The target is an HPt domain-containing protein from Neosynechococcus sphagnicola.

Target sequence: MQEPSHQNDPPSENPINWEFLHQLSDGDTEFQMELLDVFVTDTQSNLDLIKTAIAAQDCRGVEQSAHRIKGASGSLGITAMQSVAATLEDQARDQQLTDAIELLSRLEWLLQTVEAAGSLAS

Starting nanobody, numbered sequentially along the chain: QVQLQESGGGLVQPGGSLTLSCAASGYPFNPLEDGWFRQAPGKENEGVAAIYVRRGRITYADSVKGRFTISRDNAKDTVYLRMNSLKPEDTAIYYCASVYINRYDFGLERYWGQGTQVTVSS

The predicted pose of the binder on its target:
Amino acid sequence: MQEPSHQNDPPSENPINWEFLHQLSDGDTEFQMELLDVFVTDTQSNLDLIKTAIAAQDCRGVEQSAHRIKGASGSLGITAMQSVAATLEDQARDQQLTDAIELLSRLEWLLQTVEAAGSLAS
Amino acid sequence: QVQLQESGGGLVQPGGSLTLSCAASGYPFNPLEDGWFRQAPGKENEGVAAIYVRRGRITYADSVKGRFTISRDNAKDTVYLRMNSLKPEDTAIYYCASVYINRYDFGLERYWGQGTQVTVSS
């Protein structure tokens, strides 16, 4: 991810060194807390979407939002959430929402646990 | 994708002031950190200031501490650099740079603008 300009190259002939930007930023701990804050907010939004999709019997919507939670959880090493989200994604892909409410409730509880742990570490 | 547009550059006398702004547009939009770089003629890029979007931690280069102020309007997704007590040495193209999270796969994405010229000349 670092070094290569793969999403948006600068127009200037003198490329900007992103590592220098991070040198101006204080400490890895603050960056980790920013990531955790984004994760909590983003995951809550996806859980709200799953809730709406279950009510509408929208299996594709459940699958898509569960997939996002799985990816974000995996990126941060939150394996309990990653596992539950993967199960929900797989079941939704198979058009089976029988366990969806229970799995959603487990994800909501796990997110509260993650949020509480982040607050104590700060 | 995310696009960054700088404005506010210009010609100013030594001791003068300028305020740069950088407006972000595009989708999806999960900002983590905004910053300002500058490049003077014949010199390497220099990081100037950075701010974490959610927690607000600010970092400055030693050469601008006490003279420059970075701030962010989160409602407008706009970052500012107020530059006071400008010196000829501050003459450069100023670039904004930002670090974002891709909402789908939680990957880091980095963007920068096209730059705005600041010239400090008597």

All structures and binding effects described here were predicted by computation, and none was measured.

## Round 1: position 106

Changing F to W at binder position 106, in CDR3, was expected to enhance affinity. As the pose shifted, tryptophan kept phenylalanine's contacts with target V38, F39, A72 and L76 and added D42 and S75. Its larger ring probably covered this mostly hydrophobic patch more fully. This design became the reference, the base for subsequent edits and comparisons.

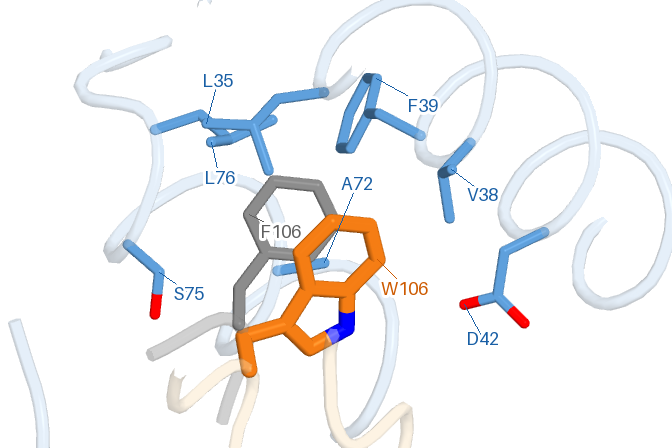
F to W at position 106, with the old side chain gray, the new one orange, and target residues, including F39 and L76, blue. Dashes in these pictures mark polar contacts in a single prediction; the discussion ignores those that don't recur across predictions.

## Round 2: position 57

R to H at position 57, in CDR2, left predicted affinity about the same. Despite a shifted pose, histidine lay against target E30 as arginine had. The reference stayed.

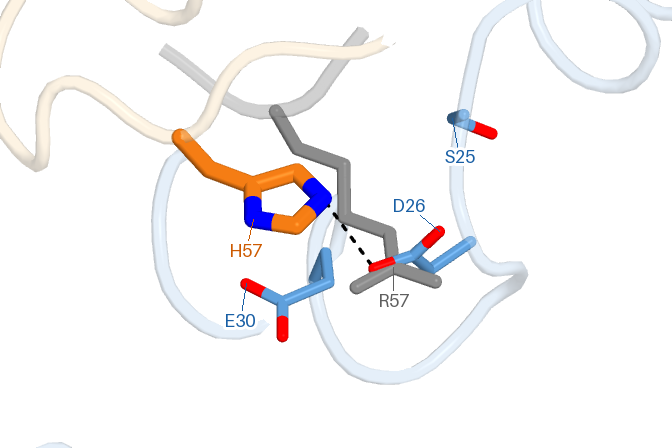
R to H at position 57, with target D26 and E30.

## Round 3: positions 55 and 59

The predicted effect of R to K at position 55 and T to S at position 59, both in CDR2, was neutral. Lysine kept the backbone hydrogen bond to target E34 but lost the D37 salt bridge, while serine grazed target L24. Neither edit was kept.

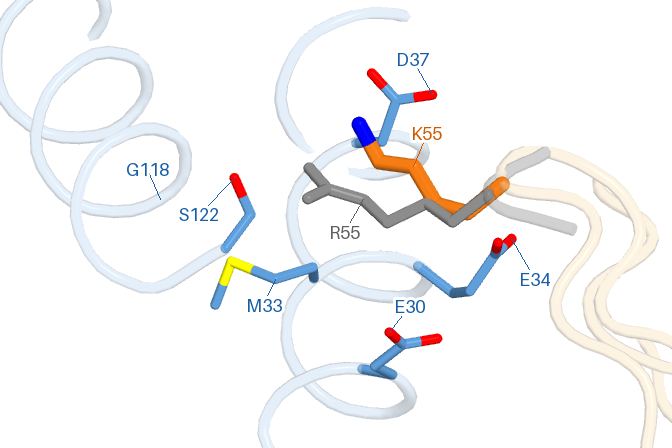
R to K at position 55, with target E34 and D37.

## Round 4: positions 52, 101 and 108

Together, Y to L at position 52, I to F at position 101 and L to A at position 108 were expected to reduce affinity. Binder Y52 in CDR2 and L108 in CDR3 had both touched target F31, so shrinking them may have weakened that packing. With no reliable pose, the cause remained uncertain.

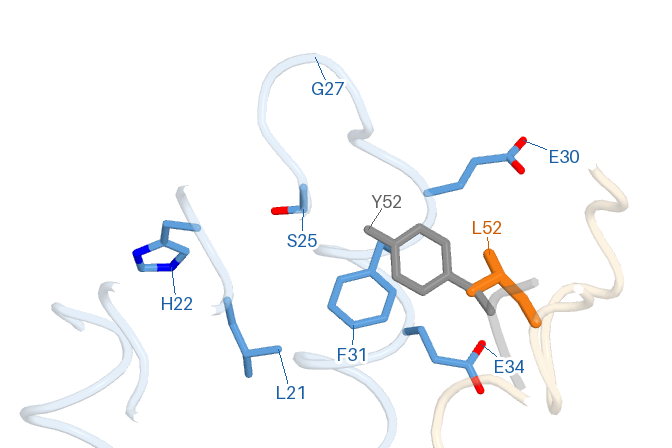
Y to L at position 52, with target E30, F31 and E34.

## Round 5: position 52

Y to H at position 52 had a negative predicted effect. The pose moved, and histidine retained target E30 and E34 but lost F31. Its smaller, more polar ring seemed a poorer partner for that aromatic side chain.

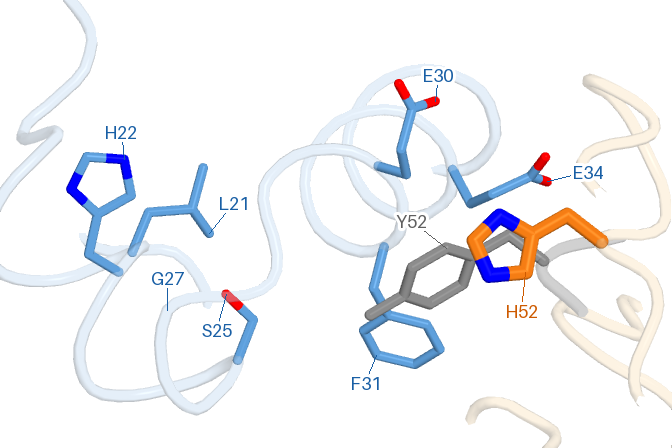
Y to H at position 52, with target E30, F31 and E34.

## Round 6: positions 55, 59 and 101

Combining R to K at position 55, T to Y at position 59 and I to A at position 101 was expected to reduce affinity. In a shifted pose, tyrosine reached target F20 and L24, but lysine lacked the salt bridge to target D37 and alanine no longer brushed V38. Losing that bridge had been tolerated in round 3, so it was unlikely to be the whole explanation.

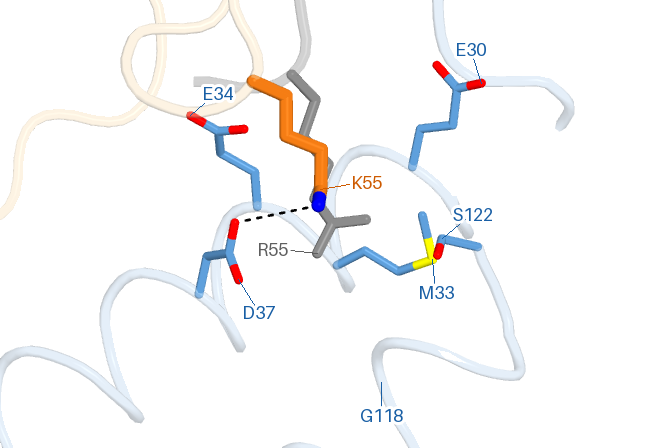
R to K at position 55, with target M33, E34 and D37.

## Round 7: positions 54, 99 and 101

For R to F at position 54, V to I at position 99 and I to L at position 101, the predicted effect was strongly positive. In CDR2, phenylalanine gave up arginine's salt bridge to target E34, kept the backbone hydrogen bond, and spread across E34, D37, V38 and T41. In CDR3, I99 newly reached target F31, while L101 remained in light contact.

Burying more nonpolar surface plausibly helped, although the pose shifted and no edit was tested alone. All three passed into the new reference.

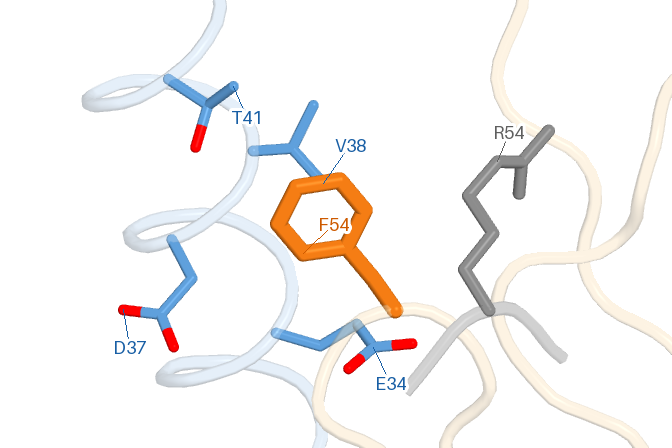
R to F at position 54, with target E34, D37, V38 and T41 and the old binder overlaid on the new pose.

## Round 8: position 108

L to F at position 108 was expected to reduce affinity sharply. The ring kept target L24 and F31 and added L35, but the pose changed, separating binder E33 from target F31 and binder Y52 from target D28. The extra bulk may have disturbed the wider fit.

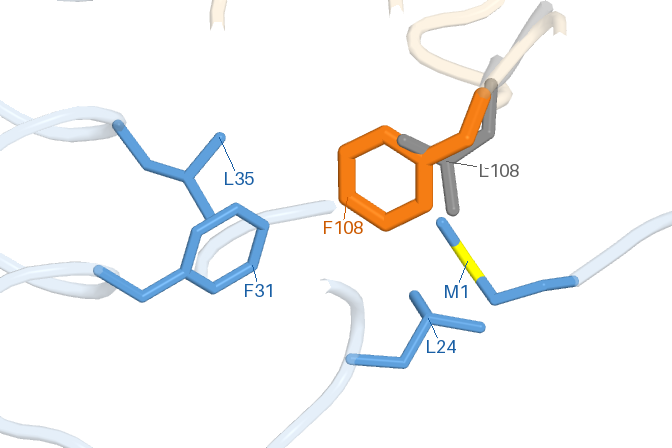
L to F at position 108, with target L24, F31 and L35 and the old binder overlaid on the new pose.

## Round 9: position 103

R to Q at position 103, in CDR3, had a strongly negative predicted effect. Arginine had rested against target V38 and formed a salt bridge with D42, whereas the shorter, neutral glutamine only skimmed target R68. The surrounding contacts rearranged as in round 8, suggesting that arginine had helped anchor the pose.

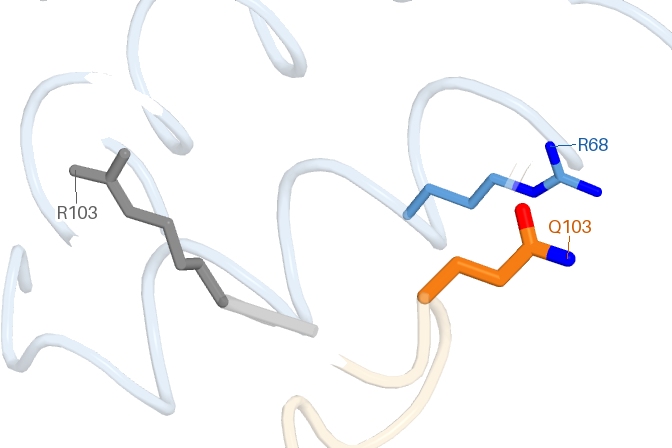
R to Q at position 103, with target R68 and the old binder overlaid on the new pose.

## Round 10: positions 33 and 104

Pairing E to K at position 33, in CDR1, with Y to W at position 104, in CDR3, was expected to enhance affinity. Glutamate had held a negative charge near the acidic target D28; lysine formed a salt bridge there and still touched F31. W104 lay against target R68 as tyrosine had, and binder W106 gained a backbone hydrogen bond to target S75.

Turning repulsion into attraction was a plausible contributor, but the edits were not separated. Both entered the reference.

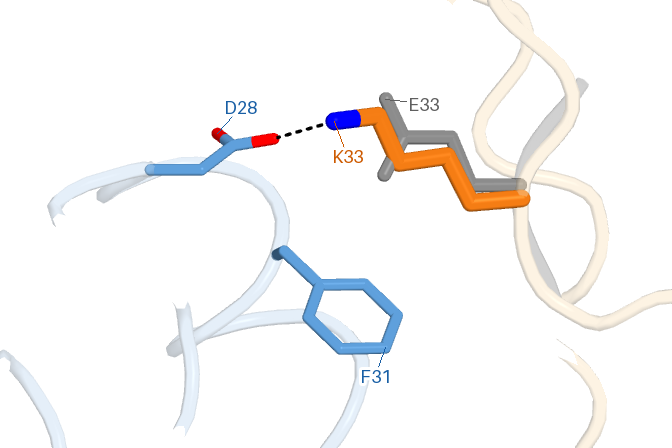
E to K at position 33, with target D28 and F31.

## Round 11: positions 55 and 108

With R to N at position 55 and L to V at position 108, the predicted effect was negative. Asparagine offered target D37 a hydrogen bond in place of a salt bridge, and valine fell short of target L24 and F31. Either shortening could have been responsible.

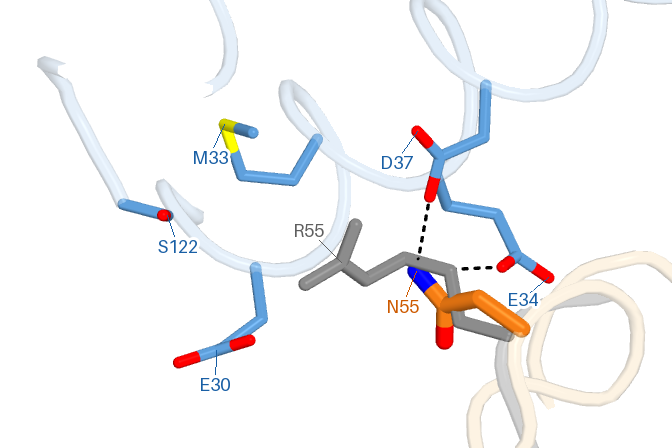
R to N at position 55, with target M33, E34 and D37.

## Round 12: positions 52, 54 and 110

Y to K at position 52, F to V at position 54 and R to K at position 110 were jointly expected to reduce affinity greatly. K52 formed a salt bridge with target D28 but lost F31, and V54 lost target V38 and T41. In CDR3, K110 lacked arginine's bonds to target L24 and D26. Suitable charge apparently could not replace shape and reach.

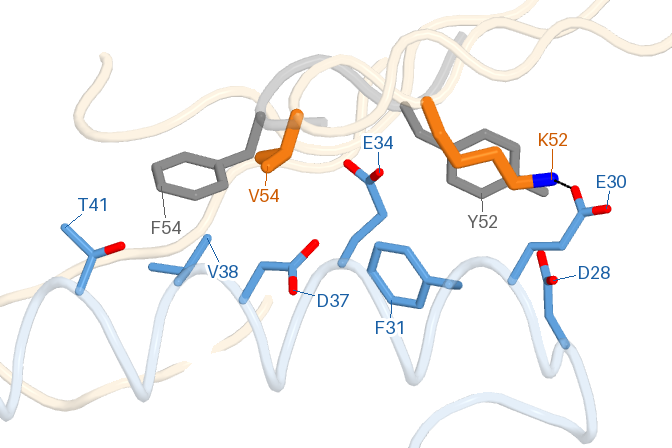
Y to K at position 52 and F to V at position 54, with target D28, F31, V38 and T41.

## Round 13: position 110

On its own, R to S at position 110 had a negative predicted effect. Serine lost the salt bridge to target D26 and the hydrogen bond to the L24 backbone. Since lysine had lost them too, they probably depended on arginine's length and branched, hydrogen-bonding tip.

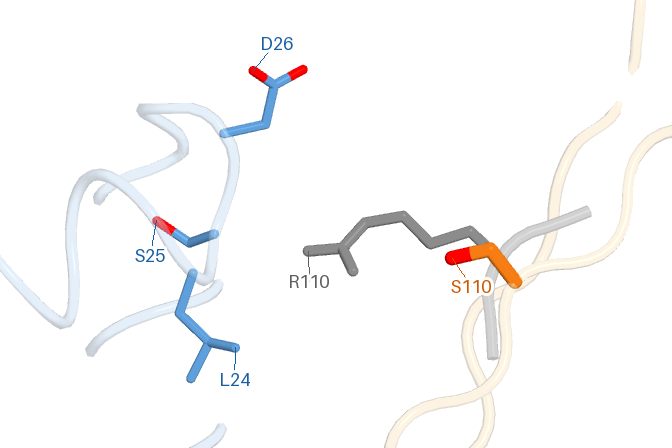
R to S at position 110, with target L24, S25 and D26.

## Round 14: positions 52, 103 and 104

The predicted effect of Y to E at position 52, R to K at position 103 and W to Q at position 104 was strongly negative. Glutamate sat near target D28 and E34, where repulsion was likely. Lysine preserved the bridge to target D42 but lost V38, and glutamine left target R68. Each may have contributed.

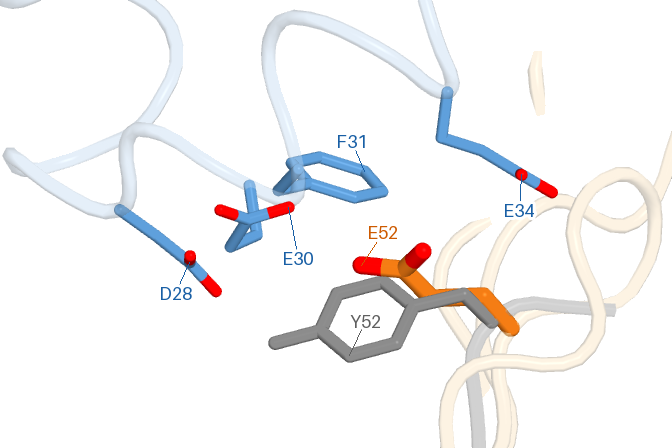
Y to E at position 52, with target D28, F31 and E34.

## Round 15: positions 52 and 54

Y to R at position 52 with F to L at position 54 was expected to reduce affinity substantially. The edits removed aromatic rings that had covered target F31 and V38, respectively, but no dependable pose emerged to explain the result.

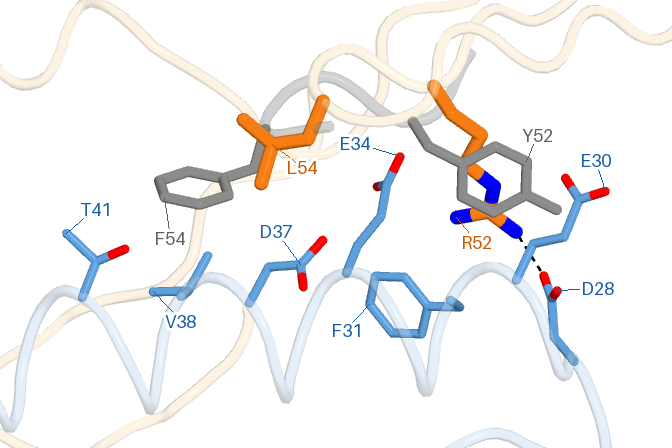
Y to R at position 52 and F to L at position 54, with target F31, E34 and V38.

## Round 16: positions 52 and 103

Y to H at position 52 and R to D at position 103 gave a negative predicted effect. Histidine kept tyrosine's contacts here, while aspartate, charged like target D42, lost that salt bridge. Since histidine alone had been unfavorable earlier, either edit might have mattered.

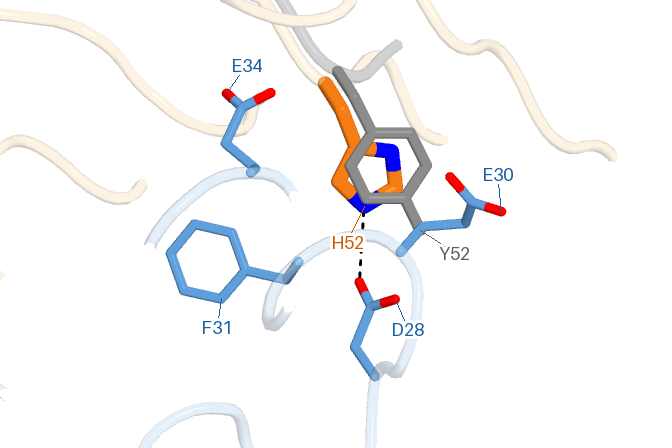
Y to H at position 52, with target D28, E30 and F31.

## What the predictions favored

The best design was the round 10 reference, carrying the edits from rounds 1, 7 and 10. Together they were expected to enhance affinity greatly over the start.

Final sequence: QVQLQESGGGLVQPGGSLTLSCAASGYPFNPLKDGWFRQAPGKENEGVAAIYVFRGRITYADSVKGRFTISRDNAKDTVYLRMNSLKPEDTAIYYCASIYLNRWDWGLERYWGQGTQVTVSS

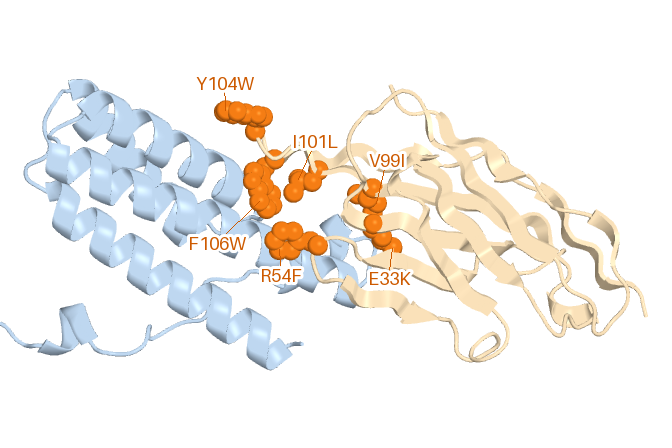
The final complex, with the target pale blue, the binder pale orange and side chains differing from the start as orange spheres.

The predictions favored nonpolar packing on the target's helices: binder W106 against target F39, A72 and L76, binder F54 across target E34, D37, V38 and T41, and binder Y52, I99 and L108 around target F31. They also favored long, positive side chains facing the target's acids, with binder K33, R55, R103 and R110 meeting target D28, D37, D42 and D26, respectively. Support for K33, F54, R55, I99 and W104 came only from combined edits.

The modelled results argued against placing acids near target D28, replacing binder Y52, R103 or R110, or enlarging L108. Designs that shrank F54 or L108 alongside other edits also fared worse.